# Recognition of ribosomal protein bS6 by a nanobody

The surface this nanobody covers on bacterial small ribosomal subunit protein bS6 is largely a β-sheet face, bordered by loops and a small part of a helix. Methionines and aromatic rings lie among acidic and basic side chains.

Target sequence: MAKYELMLIVDTSITEEQRSTSIADLKALLEKNEAKITKEDVWGDKKMAYKIGKSDRGFYILFDLEMNGKSIKEMSKVINLDKNIVRYMFTRVDA

Starting nanobody: QVQLVESGGGVVQPGRSLRLSCAASGFTFSWYYVGWYRQAPGKQRELVAYINSEVGMTRYADSVKGRFTISRDNSKNTMYLQMNSLKPEDTAVYYCARWEPLFPEPAYWGQGTQVTVSS

Computed backbone of the complex, before any changes:
Amino acid sequence: MAKYELMLIVDTSITEEQRSTSIADLKALLEKNEAKITKEDVWGDKKMAYKIGKSDRGFYILFDLEMNGKSIKEMSKVINLDKNIVRYMFTRVDA
Amino acid sequence: QVQLVESGGGVVQPGRSLRLSCAASGFTFSWYYVGWYRQAPGKQRELVAYINSEVGMTRYADSVKGRFTISRDNSKNTMYLQMNSLKPEDTAVYYCARWEPLFPEPAYWGQGTQVTVSS
Repeated sequence: MAKYELMLIVDTSITEEQRSTSIADLKALLEKNEAKITKEDVWGDKKMAYKIGKSDRGFYILFDLEMNGKSIKEMSKVINLDKNIVRYMFTRVDA
Repeated sequence: QVQLVESGGGVVQPGRSLRLSCAASGFTFSWYYVGWYRQAPGKQRELVAYINSEVGMTRYADSVKGRFTISRDNSKNTMYLQMNSLKPEDTAVYYCARWEPLFPEPAYWGQGTQVTVSS
């Protein structure tokens, strides 16, 4: 198990309910892959330095995780199916 | 093609400051997460700080929080590390690094710059 951070950027043009559903689905995916959420830091709606797709804004959440890095590829396949997630980035932070 | 070149290292007394720079070339700097690692003699390389590409959100190792400040200037393709209140344990070779999307560890590294804090 290693320490990771997951930066999640969610579409700001969707409803708060849709955003909450996408976040809940992500949390369930993390738990299914034995990625333990140790901290959640909601940064909220932010203007981005460049456009991603059609938007220059995103809703930012940072998760601190304890997880096995081998699961990232499989989780990424599932995350990529959620059209409401603009971008995500796993970063290993304990080495 | 991809180049990361550190500068600003040196020898300083405890309590002093240094500012490191990382000049980037060969890629669209603004699209990538970048950060600083350091490696002290006989120790594993460790993450010091990183800054994301989208909004300039910063993250720090606990050992440097409150003393170091990472920043980027996308117009100059340059990342900085302002190191204040330096301690002997900050002595290390400092590397700038760039992440690839979907990979949790950096793929590109600079040559490193030596920072020595003499006790």

All structures and binding outcomes here are computed, not measured. Each round mutates the reference, the best design so far, and is judged against it. Numbering is sequential along each chain and follows no antibody scheme.

## 1. p.Asn52Asp

In CDR2, p.Asn52Asp is expected to reduce affinity. Binder Asn52 only grazes target Met7 and Tyr60, and the aspartate variant cannot be placed reliably. Since the two side chains have similar shapes, the cost may come from bringing a charge near this largely nonpolar patch.

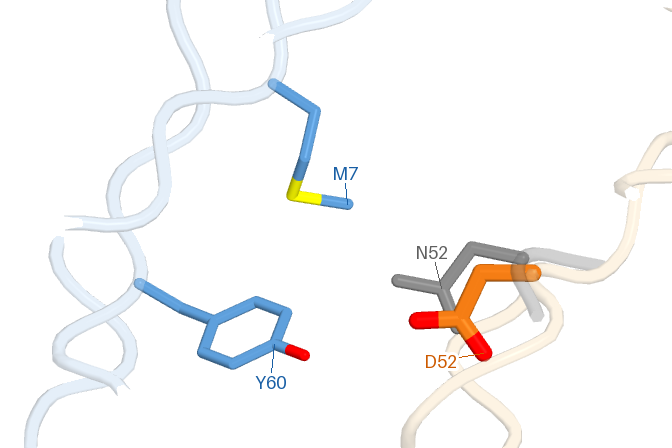
The p.Asn52Asp site, with the old side chain in gray, the new one in orange, and target Met7 and Tyr60 in blue. In every panel, a dashed line is a polar contact in that particular model; a bond that most other predictions lack is treated as absent in the text.

## 2. p.Tyr33Gln

The CDR1 mutation p.Tyr33Gln is predicted to improve binding and enters the reference. Tyrosine rests against target Met89, whereas glutamine hydrogen-bonds to target Thr91, suggesting that a flexible amide suits this polar spot on the sheet. Elsewhere, binder Glu54 gains a hydrogen bond to target Tyr50, while binder Met57 loses contact with target Met7.

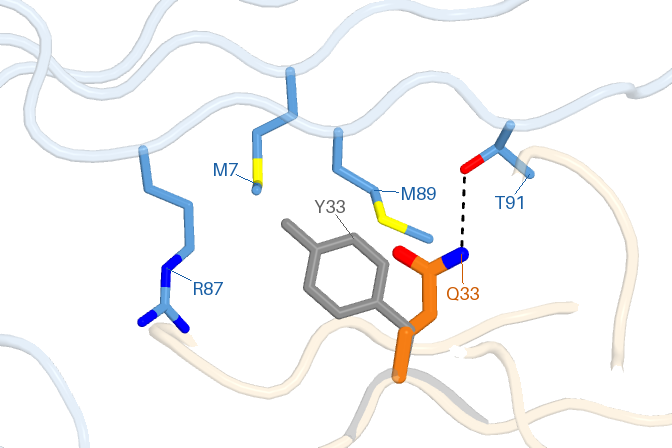
The p.Tyr33Gln site with target Met7, Arg87, Met89 and Thr91.

## 3. p.Glu105Asp

For p.Glu105Asp, in CDR3, the predicted effect is negative. Glutamate lies against target Arg92 and forms a salt bridge with it. Aspartate keeps the packing but loses the bridge, probably because it is one methylene too short to position its charge well.

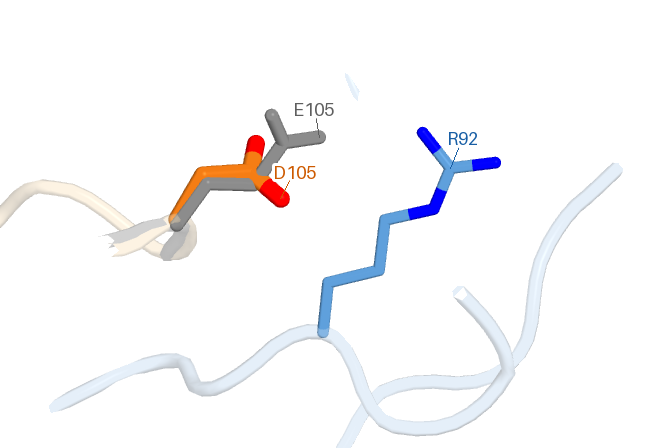
The p.Glu105Asp site with target Arg92.

## 4. p.Ser30Glu/p.Pro104Leu

The p.Ser30Glu/p.Pro104Leu variant is expected to be a much weaker binder, and its pose is uncertain. In the reference, CDR1 Ser30 merely brushes target Tyr50. CDR3 Pro104 nestles among target Tyr4, Ile72, Phe90 and Thr91, with a main-chain hydrogen bond to Arg92. Disturbing that fit is a plausible cause, although the two mutations are not tested separately.

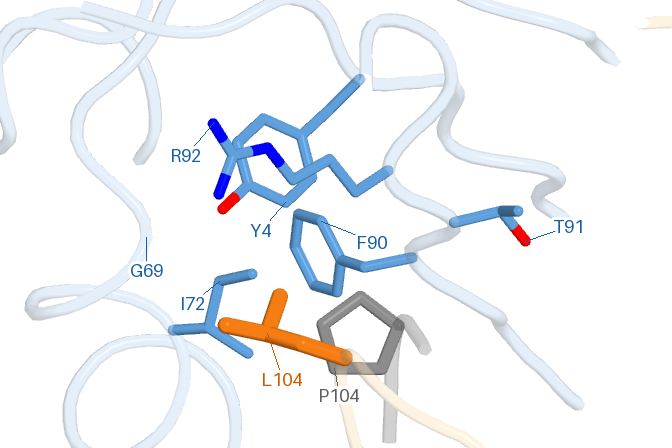
The p.Pro104Leu site with target Tyr4, Ile72, Phe90, Thr91 and Arg92.

## 5. p.Glu54Arg

Reversing a CDR2 charge with p.Glu54Arg is predicted to impair binding. Arginine keeps the hydrogen bonds to target Ala49 and Tyr50 and extends its packing to Ile52 and Arg87. However, the salt bridge to target Arg87 gives way to two neighboring positive charges, and binder Ser53 loses its hydrogen bond to target Tyr50. Charge complementarity appears to outweigh the added contact.

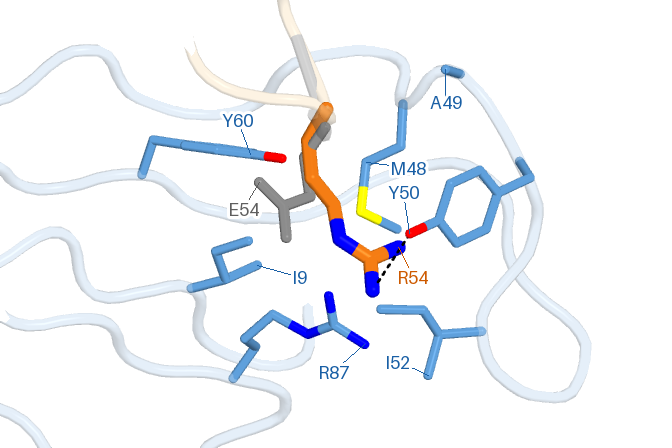
The p.Glu54Arg site with target Ala49, Tyr50, Ile52 and Arg87 among its neighbors.

## 6. p.Pro104Tyr

On its own, p.Pro104Tyr is expected to reduce affinity sharply. No reliable pose emerges to replace the close fit of proline against target Tyr4, Ile72, Phe90 and Thr91. Tyrosine may be too bulky for this site, and it also removes a backbone constraint that could help shape CDR3.

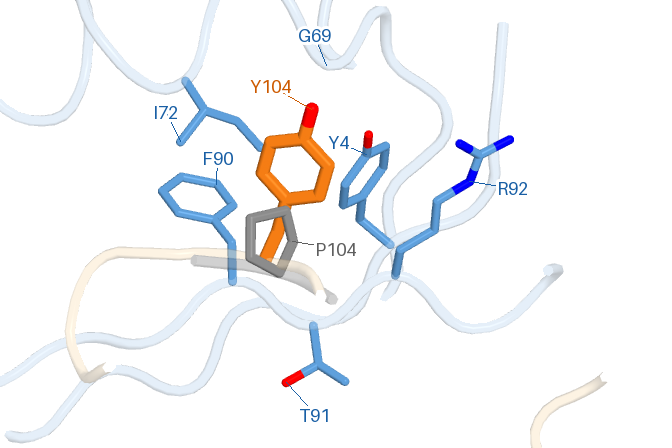
The p.Pro104Tyr site with target Tyr4, Ile72, Phe90, Thr91 and Arg92.

## 7. p.Asn52Ile/p.Pro104Asp

The predicted effect of p.Asn52Ile/p.Pro104Asp is strongly negative. Isoleucine packs against target Met7 and Met89, where asparagine makes little contact. Aspartate retains most of proline's contacts and hydrogen-bonds to target Tyr4, but leaves Thr91.

In CDR2, Ser53 loses its hydrogen bond to target Tyr50 and Glu54 withdraws from target Ile9 and Met48, though binder Met57 regains target Met7. The penalty could reflect this rearrangement, a carboxylate in hydrophobic surroundings, or both.

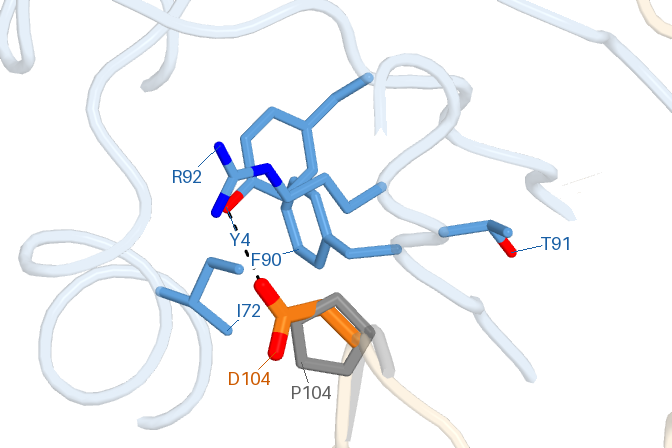
The p.Pro104Asp site with target Tyr4, Ile72, Phe90, Thr91 and Arg92.

## 8. p.Trp31Gln

In CDR1, p.Trp31Gln leaves predicted affinity essentially unchanged, so the reference keeps tryptophan. The indole only skims target Tyr50; glutamine packs against it, and binder Gln33 picks up contact with target Met89. These additions bring no evident benefit, and the large ring seems dispensable.

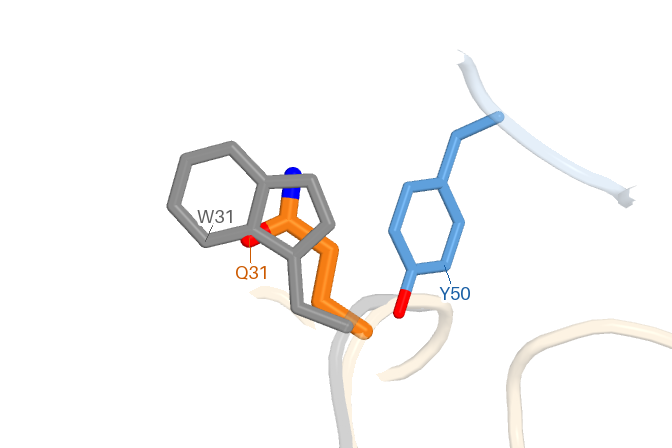
The p.Trp31Gln site with target Tyr50.

## 9. p.Trp31Asp/p.Arg59Lys

Together, p.Trp31Asp/p.Arg59Lys are predicted to impair binding severely, leaving no dependable pose. Binder Trp31 is peripheral, but CDR2 Arg59 lies against target Glu5 and Leu62 and forms salt bridges with Glu5 and Asp64. Lysine keeps the charge yet may be unable to span both acids as a guanidinium group does. The new aspartate could also contribute.

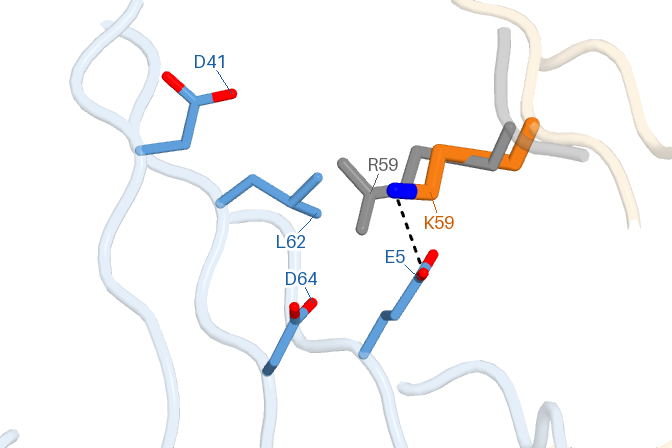
The p.Arg59Lys site with target Glu5, Asp41, Leu62 and Asp64.

## 10. p.Ser30Lys/p.Tyr50Thr

With p.Ser30Lys/p.Tyr50Thr, the nanobody is expected to be a far weaker binder. Its own Tyr50, in CDR2, hydrogen-bonds to target Glu5 and leans on target Thr91, while its Ser30 hardly reaches the target. Threonine is probably too short to replace the tyrosine, but the variant has no trustworthy pose and a cost from lysine cannot be excluded.

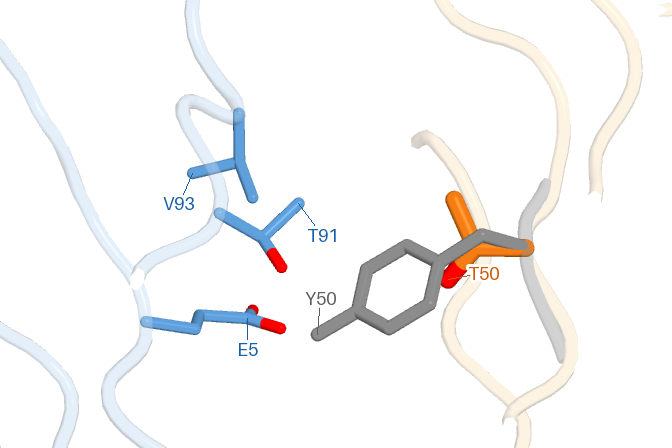
The p.Tyr50Thr site, overlaid on the reference pose, with target Glu5, Thr91 and Val93.

## 11. p.Val55Asn

The CDR2 mutation p.Val55Asn is expected to enhance affinity and is carried forward. Valine contacts target Met48 and Tyr60, whereas asparagine keeps only Tyr60. Binder Gln33 and Met57 gain packing against target Met89 and Met7, respectively, while binder Glu54 loses its contact with target Met48 and its hydrogen bond to target Tyr50. The nanobody may settle better onto the sheet, but these mixed changes offer no clear explanation.

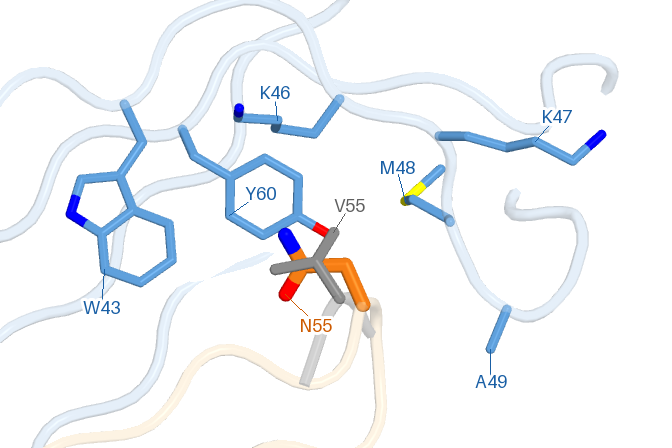
The p.Val55Asn site with target Trp43, Lys46, Lys47, Met48, Ala49 and Tyr60.

## 12. p.Trp31Gln/p.Leu102Tyr

For p.Trp31Gln/p.Leu102Tyr, the predicted effect is positive, and both mutations join the reference. Binder Trp31 has no stable contact at this stage, and glutamine only brushes target Tyr50. In CDR3, leucine and tyrosine both rest against target Tyr88. Because p.Trp31Gln alone is neutral in round 8, the new aromatic pairing is the likelier source of the gain, although that round uses an earlier reference.

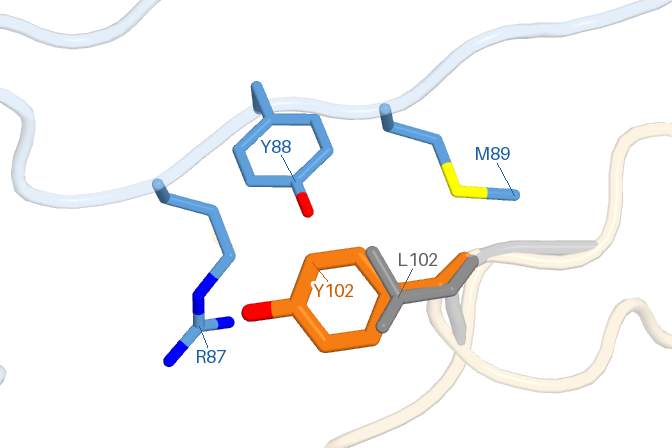
The p.Leu102Tyr site with target Arg87, Tyr88 and Met89.

## 13. p.Gln33Arg/p.Asn52Thr

The combination p.Gln33Arg/p.Asn52Thr is expected to reduce affinity greatly. Arginine preserves the hydrogen bond to target Thr91 but loses packing against Met89, while binder position 52 shifts from target Met7 to Met89. New contacts, from framework Gln44 to the backbone of target Asp94 and from binder Met57 to target Tyr60, do not compensate. Altered packing over the methionines may be responsible, through either mutation or both.

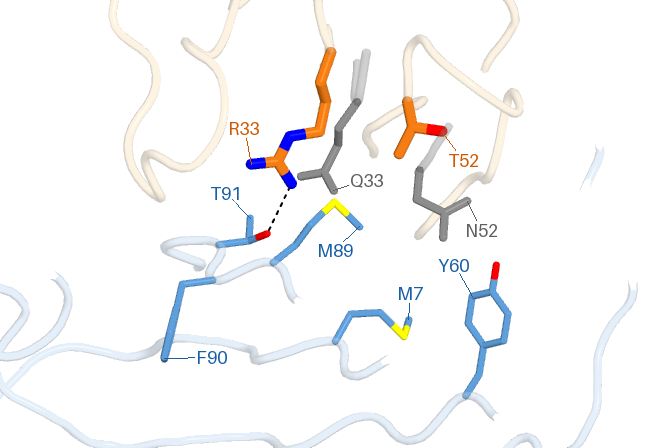
The p.Gln33Arg/p.Asn52Thr sites with target Met7, Tyr60, Met89, Phe90 and Thr91.

## 14. p.Asn55Glu

In CDR2, p.Asn55Glu is predicted to impair binding substantially. Asparagine sits against target Tyr60, whereas the glutamate variant finds no convincing placement. Both valine and asparagine are compact and neutral, so the difficulty may be extra length or a second negative charge beside binder Glu54.

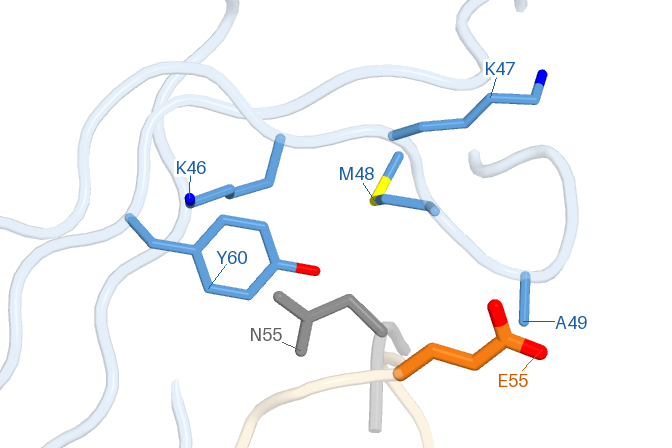
The p.Asn55Glu site, overlaid on the reference pose, with target Lys46, Lys47, Met48, Ala49 and Tyr60.

## 15. p.Pro101Ile

The CDR3 mutation p.Pro101Ile has a strongly negative predicted effect. Proline scarcely meets target Met89, and isoleucine scarcely meets target Arg87, so direct contacts explain little. Farther away, binder Ser53 loses packing against target Tyr50, and binder Arg59 loses a salt bridge to target Asp41. Proline may support a loop shape that seats the whole nanobody.

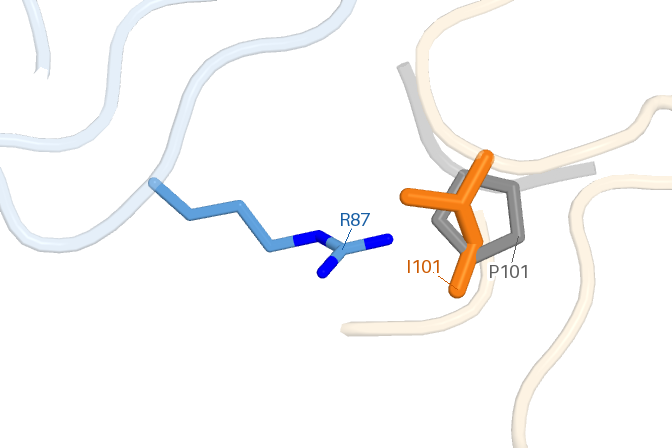
The p.Pro101Ile site with target Arg87.

## 16. p.Tyr50Gly/p.Glu54Lys

The CDR2 variant p.Tyr50Gly/p.Glu54Lys is expected to be a much weaker binder and cannot be positioned with confidence. Glycine removes the side chain that engages target Glu5 and Thr91, while lysine reverses the charge that pairs with target Arg87. Both are plausible liabilities in light of rounds 5 and 10, but their shares are unresolved.

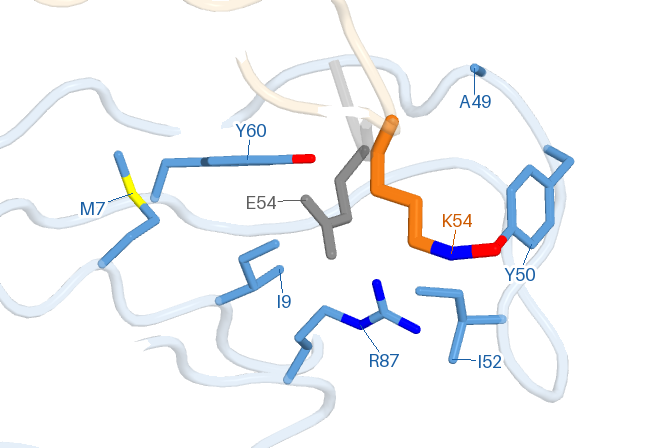
The p.Glu54Lys site with target Ile9, Ala49, Tyr60 and Arg87 among its neighbors.

## What bS6 asks of a binder

The best design of the series is the reference from round 12, p.Trp31Gln/p.Tyr33Gln/p.Val55Asn/p.Leu102Tyr. It is expected to be a far stronger binder than the starting nanobody, and its interface is modelled with confidence.

Final nanobody: QVQLVESGGGVVQPGRSLRLSCAASGFTFSQYQVGWYRQAPGKQRELVAYINSENGMTRYADSVKGRFTISRDNSKNTMYLQMNSLKPEDTAVYYCARWEPYFPEPAYWGQGTQVTVSS

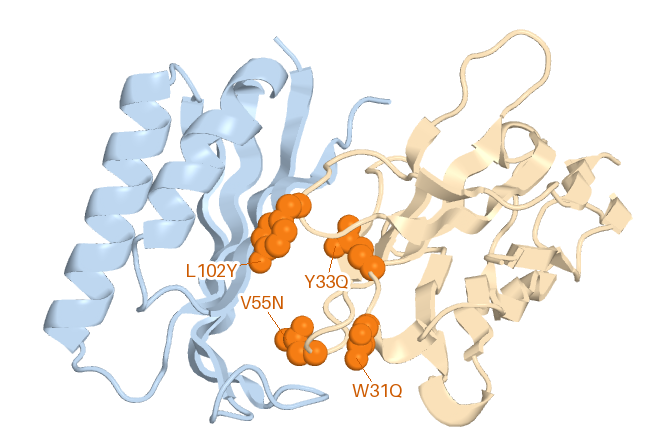
The final complex, with the target in pale blue, the binder in pale orange, and side chains that differ from the start as orange spheres.

The predictions favor complementary charges with enough reach: binder Glu54 for target Arg87, and binder Glu105 for target Arg92. They also support binder Arg59 against target Glu5, Asp41 and Asp64, and binder Tyr50 against target Glu5, although the evidence for these two comes from paired mutations.

In CDR3, they favor proline at 104, in the site lined by target Tyr4, Ile72 and Phe90, and proline at 101 despite its sparse contact. Tyrosine at 102 appears to suit target Tyr88. Binder Trp99 covers target Met89 and Thr91 but is never varied.

Neutral amides are preferred over the sheet, with binder Gln33 at target Thr91, binder Asn52 at target Met7, and binder Asn55 at target Tyr60. Binder position 31 accepts either tryptophan or glutamine. The predictions argue against an acid at binder position 52 or 55, a positive charge at 54, a shorter acid at 105, and replacing either CDR3 proline at 101 or 104.